The starting design is a helical minibinder of 87 residues, set against a peptidase M23 domain-containing protein from Bdelloidea. It sits on a patch made mostly of target loops.

Target sequence: MSLSGIVKSSHVSVIAITDGLTGSNGLNSAMSRILPSTGQTQAHITSPYGSTATRRNHGGVDLNYNVGQSGINLKHPTVHSPVNGKVTFVGGQYGTIKIQDAHRVSHEILHTNSQNVRVGSSVRAGEPIGTMGGVGPRGRNQYPQHVHYQIKENNKPVNPQTWWSQNSG

Starting binder: SADERLERELDAEFDRFAHRYGGQSELFEDFMLDLLRRYRGYPVLRRILRRLWREFVIAFLGGDEDDVDDEEFDEFYRRVRARLEAE

Predicted starting complex, target first:
Amino acid sequence: MSLSGIVKSSHVSVIAITDGLTGSNGLNSAMSRILPSTGQTQAHITSPYGSTATRRNHGGVDLNYNVGQSGINLKHPTVHSPVNGKVTFVGGQYGTIKIQDAHRVSHEILHTNSQNVRVGSSVRAGEPIGTMGGVGPRGRNQYPQHVHYQIKENNKPVNPQTWWSQNSG
Amino acid sequence: SADERLERELDAEFDRFAHRYGGQSELFEDFMLDLLRRYRGYPVLRRILRRLWREFVIAFLGGDEDDVDDEEFDEFYRRVRARLEAE
């Protein structure tokens, strides 16, 4: 049961402090579904969405495991769906899996090394869908191994942190 | 071929840029300007830059690999060329 008797405004930081504390049901929960804790390491954001004090226009968030040297000593760990949904795209030159949720919002994971779902598959949140990789158009190891996770609403990239804070699903 | 060697060299430069700077769009435009400045005499250059631009958009900016608009590249390229000509 939600404790959110406070007005859930997408633009108010102070009220979002309570919603930020419920962020364990938001992006942090989605990240934990995509890359579950291994007992010794947990996933974290290695590159945030958009731009802050930098000039970066990142269209999603990059995730990886945090281990002393790099957090990615695991070879191709399993990645899982962040949501219940239907797979709409698999593979391509970037190792992409797209999963559309019940509200037609697209949840997209890039660079996967392998994919064990097909277009048209229904998946549940937390279900294995493939493995982490670094796939790009010039090779399977073109990018350092990581997850790039992006959310598109009406075919436009949105900030995953903001989206999850408003859509606790 | 000489075109293939140039393309491999520019792929390597892009990989180093992307590794270091990720999705920093303003730095990417400067990177592309530098490539144009250094290699403008090579006929194949525009094709290589289009491919690198496409890769940057898809890998970092949320572009869709099935829906990247060549008109957007043409606008980007004209802007970069205008900057070079203003030097």

The binder's D11, D15 and E55 gather around target R138, while its E26 pairs with target R55. Its third helix lies against target Y94 and Y143, and the loop that follows reaches target F89 and K98. All structures and binding outcomes here come from prediction, not from measurement. Below, target residues are always marked as such, and all others belong to the binder.

## Trial 1: E26D and I58L

Q: E26 forms a salt bridge with target R55, and I58 rests on target Y94. What do the conservative edits E26D and I58L do?

A: Computed binding goes down sharply, and the binder cannot be placed reliably. A shorter acid may struggle to reach the arginine, but either edit could be responsible.

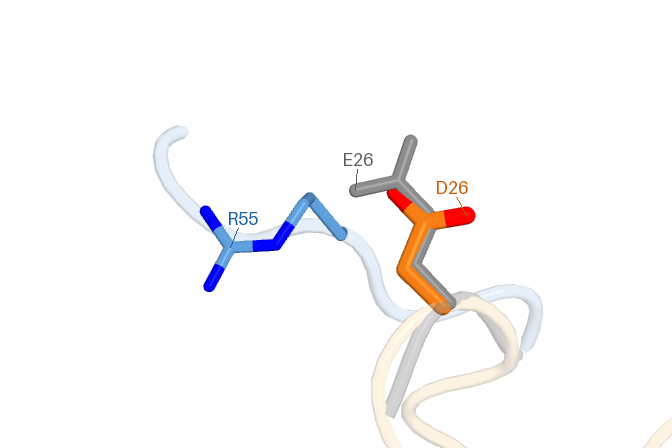
E26D is overlaid on the earlier pose near target R55, with the old side chain gray, the new one orange and the target blue. Dashes in these pictures mark polar contacts in a single prediction; the description keeps to bonds found in a majority of the models.

## Trial 2: F14L and F60L

Q: F14 grazes target R138, and F60 makes a backbone-to-backbone hydrogen bond with target G59. How does the design fare with F14L and F60L?

A: It is far inferior by the score, with no dependable pose. Leucine offers the same backbone, so the loss of one or both rings probably matters.

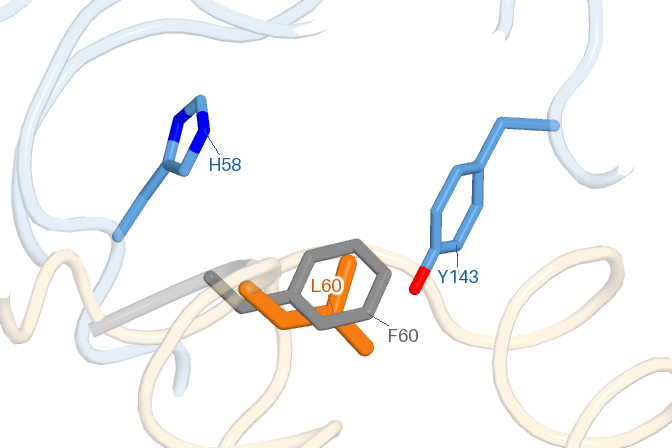
F60L is overlaid on the earlier pose beside target H58 and Y143.

## Trial 3: Q24Y and E65A

Q: In the binder's loops, Q24 touches target R56, while E65 lies against target F89, G92 and Y94 and hydrogen-bonds to the backbone of target Q93. What follows from Q24Y and E65A?

A: The modelled interface deteriorates badly, leaving the pose uncertain. Alanine cannot make the glutamate's hydrogen bond, though the bulky tyrosine may also contribute.

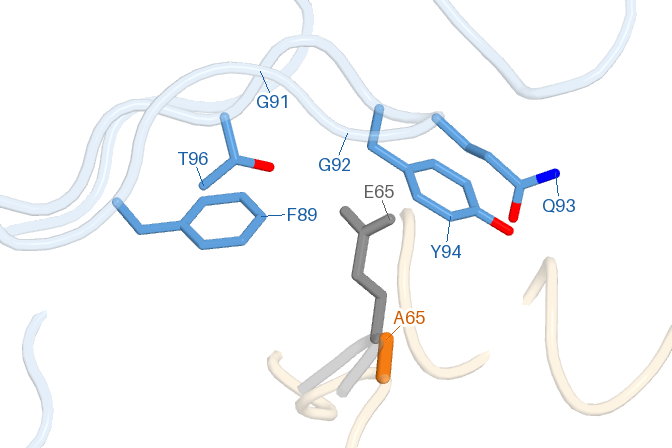
E65A appears with target F89, G92, Q93 and Y94.

## Trial 4: D11E

Q: D11, in the first helix, leans on target R138 and forms a salt bridge with it. What does lengthening it with D11E do?

A: The edit is predicted to be harmless but no real help, so the starting design remains the running best. E11 touches the arginine without the salt bridge, which suggests that the neighbouring acids suffice.

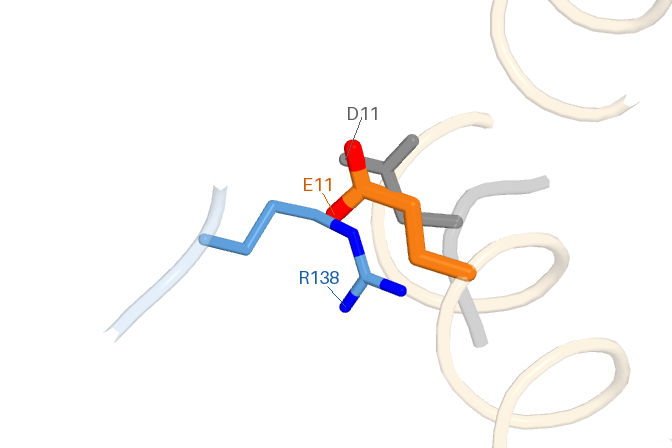
D11E is shown beside target R138.

## Trial 5: E65D

Q: E65 extends past target F89, G92 and Y94 to the backbone of target Q93. What happens when E65D keeps the charge on a shorter side chain?

A: Computed binding goes far down, and no trustworthy pose emerges. Charge alone seems insufficient here, probably because the hydrogen bond and packing need glutamate's reach.

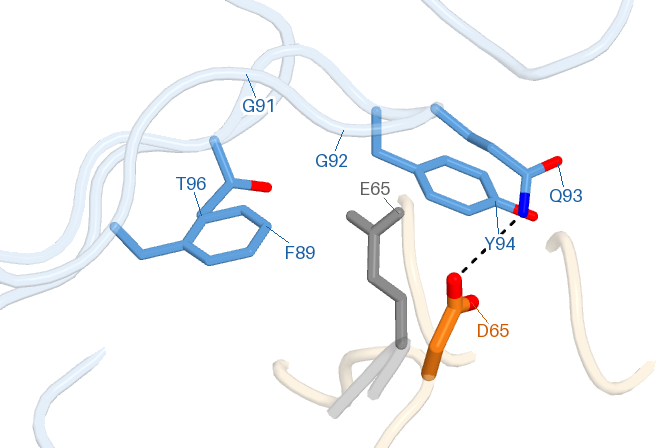
E65D appears among target F89, G92, Q93 and Y94.

## Trial 6: I58V and D66E

Q: I58, in the third helix, rests on target Y94, and loop residue D66 only brushes target F89. What comes of I58V with D66E?

A: The modelled interface improves, and both edits enter the running best. V58 keeps the tyrosine contact, and E66 now lies against target F89. Its extra methylene may explain the gain, but the two edits are not separated.

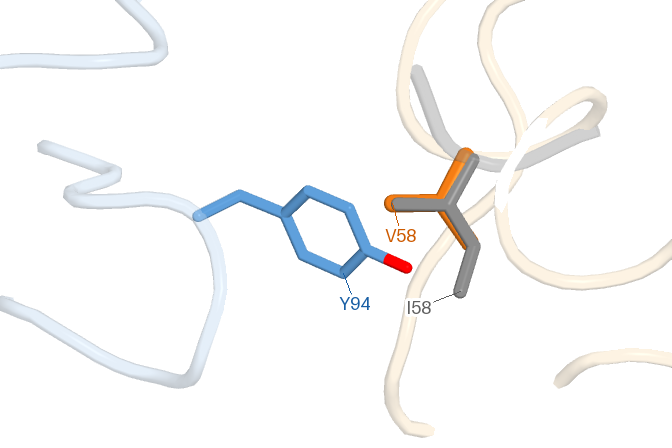
I58V is shown against target Y94.

## Trial 7: E66D and D67A

Q: E66 touches target F89, whereas D67 has no lasting partner on the target. What is the effect of E66D and D67A?

A: The pair is inferior by the score. Position 66 loses its contact and S25 its hydrogen bond to target N57, although H19 and E55 gain bonds to target Q142 and Y143, respectively. Either edit could account for the decline.

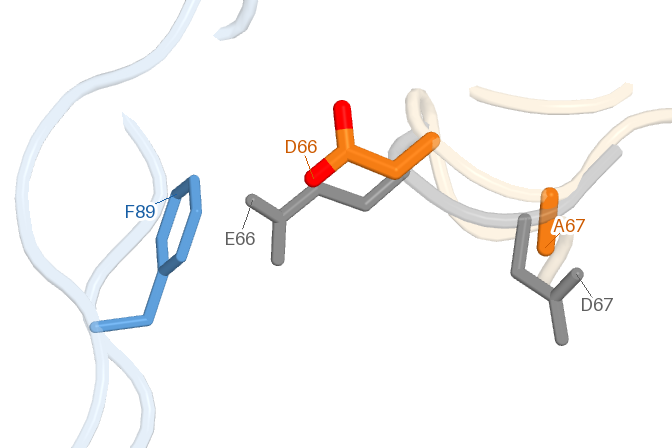
E66D and D67A are drawn with target F89.

## Trial 8: F60I

Q: Besides its backbone bond to target G59, F60 nestles against target Y143 in the running best. How does F60I fare?

A: It is predicted to be very harmful, and the pose becomes unreliable. Isoleucine is hydrophobic too, but probably cannot reproduce the packing of a flat aromatic ring.

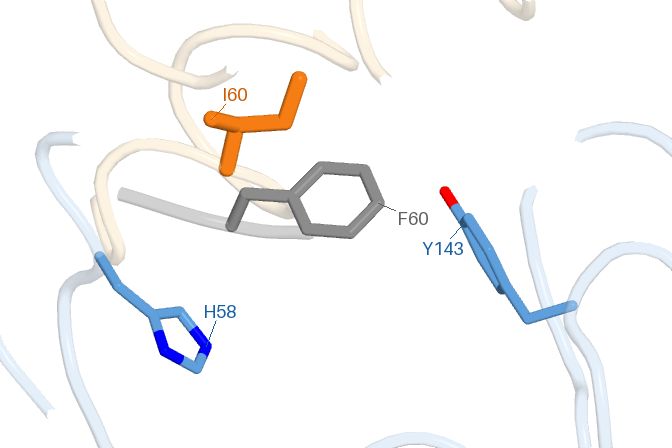
F60I appears beside target H58 and Y143.

## Trial 9: D67A

Q: Loop residue D67 makes no consistent contact with the target. What does D67A do alone?

A: Computed binding goes down. A67 has no steady partner either, so contacts do not explain this. It does show that the decline in trial 7 cannot simply be assigned to E66D.

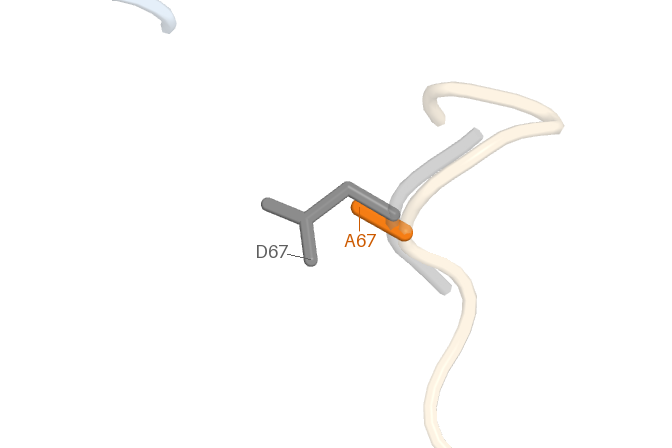
D67A is shown with no target residue near enough to draw.

## Trial 10: D15T and E55A

Q: D15 and E55 both form salt bridges with target R138, and E55 also touches target P137. What results from D15T and E55A?

A: The modelled interface deteriorates greatly. T15 touches target Q142, the A55 backbone bonds to target Y143, and F14 and A18 add packing nearby. However, both salt bridges vanish, as do the S25 bond to target N57 and the E26 packing against target R55. The new contacts apparently cannot make up for these losses.

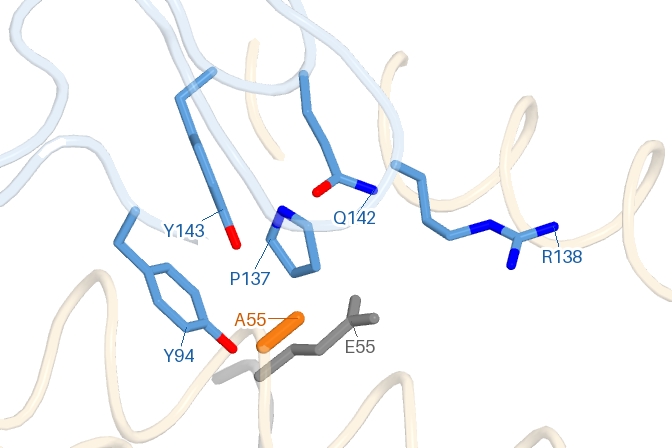
E55A is drawn with target Y94, P137, R138, Q142 and Y143.

## Trial 11: R20Q

Q: R20, in the first helix, has no regular contact with the target. What does removing its charge with R20Q do?

A: Computed binding goes up strongly, and R20Q joins the running best. Q20 has no steady target contact either. Elsewhere, the L61 backbone gains a hydrogen bond to target R56, and S25 bonds to target N57 through its own backbone, replacing its bond to that residue's backbone. The effect looks indirect, perhaps because less positive charge suits this arginine-rich site.

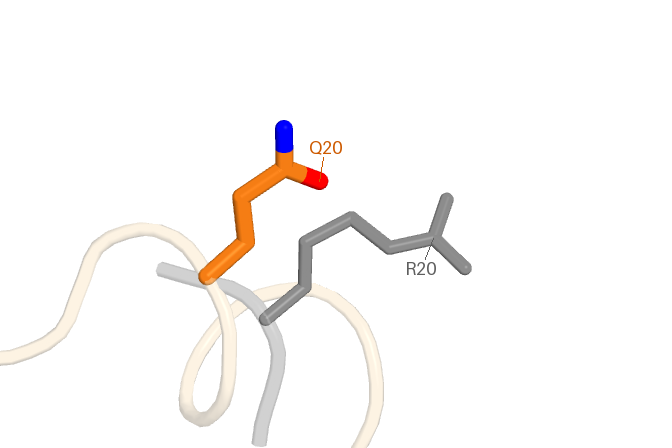
R20Q is shown with no target residue within drawing range.

## Trial 12: E9R and E26D

Q: E9 has no persistent target contact, while E26, in the second helix, pairs with target R55. How do E9R and E26D fare?

A: The variant is far inferior by the score. R9 finds no partner, D26 merely skims target T54, R55 and R56, and S25 and L61 lose their backbone bonds to that loop. As in trial 1, the shorter acid is a suspect, though E9R's charge reversal could also matter.

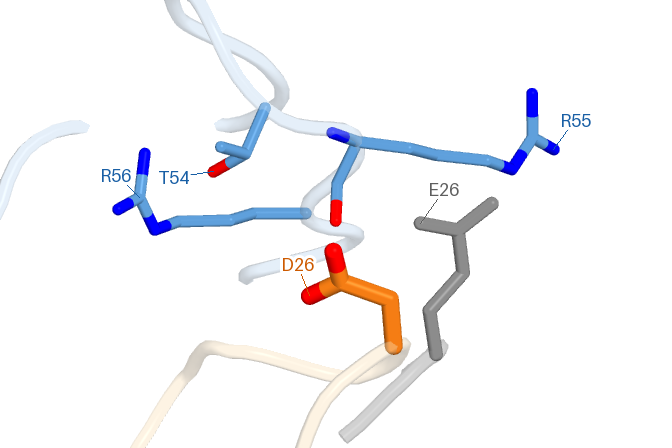
E26D appears with target T54, R55 and R56.

## Trial 13: D15Q

Q: D15 has a salt bridge to target R138 and a hydrogen bond to target Q142. What happens with D15Q?

A: The edit is predicted to be severely harmful, with no convincing placement of the binder. Glutamine is longer and, like the threonine tried earlier, neutral, which suggests that the charge matters here.

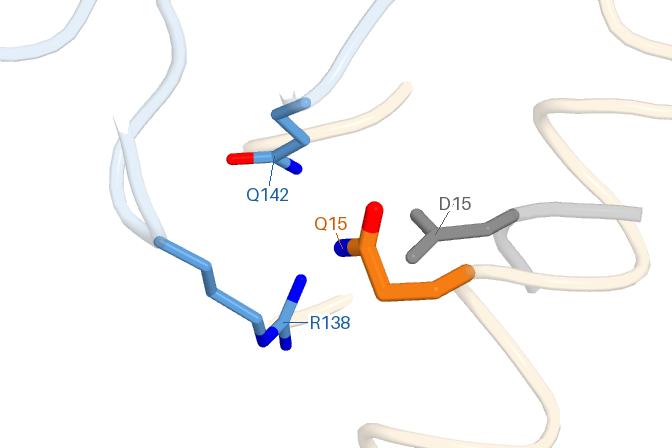
D15Q is shown near target R138 and Q142.

## Trial 14: E26Y and A59Q

Q: E26 pairs with target R55, and A59, in the third helix, touches target Y94 and Y143. What do E26Y and A59Q bring?

A: Computed binding goes down steeply, and the pose is unresolved. Tyrosine cannot form the salt bridge, and glutamine may crowd the target's rings, so either could be the cause.

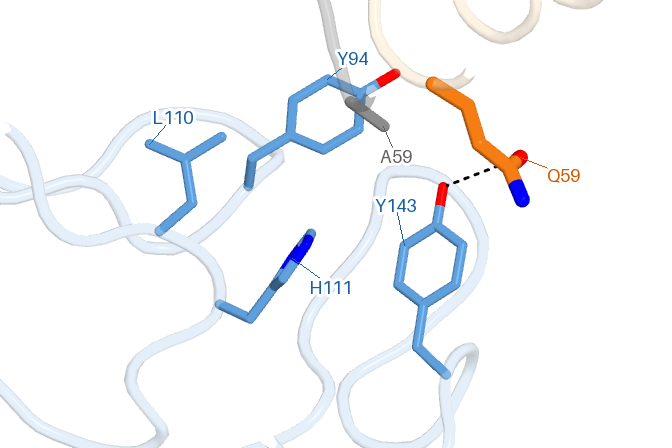
A59Q is drawn among target Y94, L110, H111 and Y143.

## Trial 15: R54I and V58A

Q: R54 lightly brushes target Y94, and V58 sits against the same residue. Where do R54I and V58A lead?

A: The modelled interface deteriorates markedly, with no reliable pose. Alanine may be too small to cover the tyrosine, although R54I may share the responsibility.

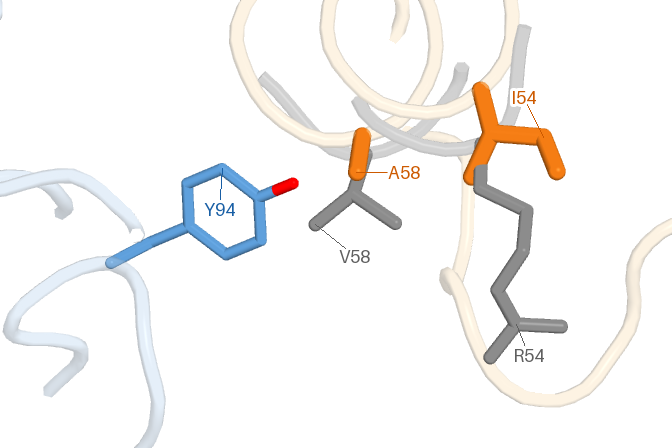
V58A and R54I appear beside target Y94.

## Trial 16: A59I and E72Q

Q: A59 contacts target Y94 and Y143, while E72, in the fourth helix, just reaches target R56. What is the result of A59I and E72Q?

A: The pair is far inferior by the score, and the binder's placement is uncertain. As in trial 14, a larger residue at position 59 may not fit, but neither trial isolates that change.

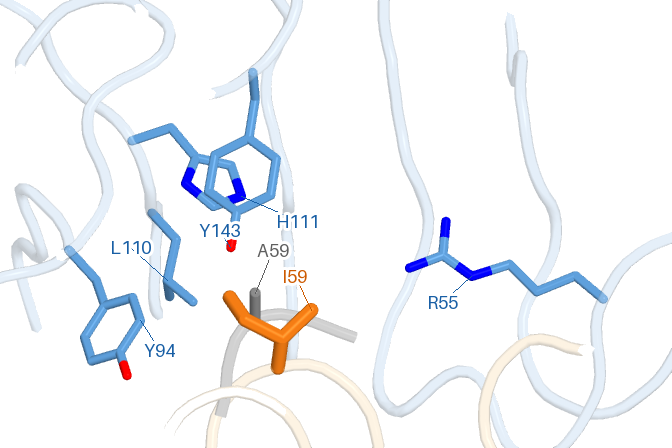
A59I is shown with target R55, Y94, L110, H111 and Y143.

## What the target wants

The overall best design carries I58V, D66E and R20Q, and is far superior to the start by the score, with a confidently predicted interface.

Final binder: SADERLERELDAEFDRFAHQYGGQSELFEDFMLDLLRRYRGYPVLRRILRRLWREFVVAFLGGDEEDVDDEEFDEFYRRVRARLEAE

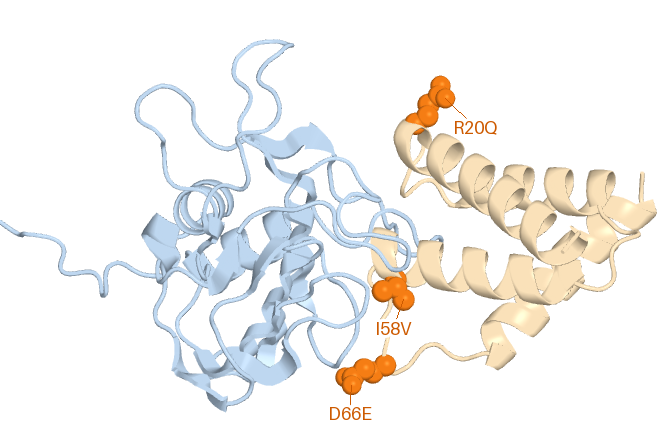
The whole final complex shows the target in pale blue and the binder in pale orange, with the side chains from R20Q, I58V and D66E as orange spheres.

The predictions favor acids facing the target's basic residues: D15 and E55 at target R138, E26 at target R55, and the untested D64 at target K98. Position 11 accepts either acid, whereas position 65 prefers glutamate's length for reaching the backbone of target Q93. Position 26 may need that length too.

Against target Y94 and Y143, they favor an aromatic F60 and, judging from paired edits, valine at 58 and a small alanine at 59. E66 adds packing on target F89, while hydrogen bonds from G23, S25, F60 and L61, all involving backbone, hold the target loop from R56 to G59.

Away from direct contact, the predictions prefer glutamine to arginine at 20 and aspartate to alanine at 67. They argue against neutralizing D15, shortening E65 or removing the F60 ring and, less certainly, against altering E26 or adding bulk at 59.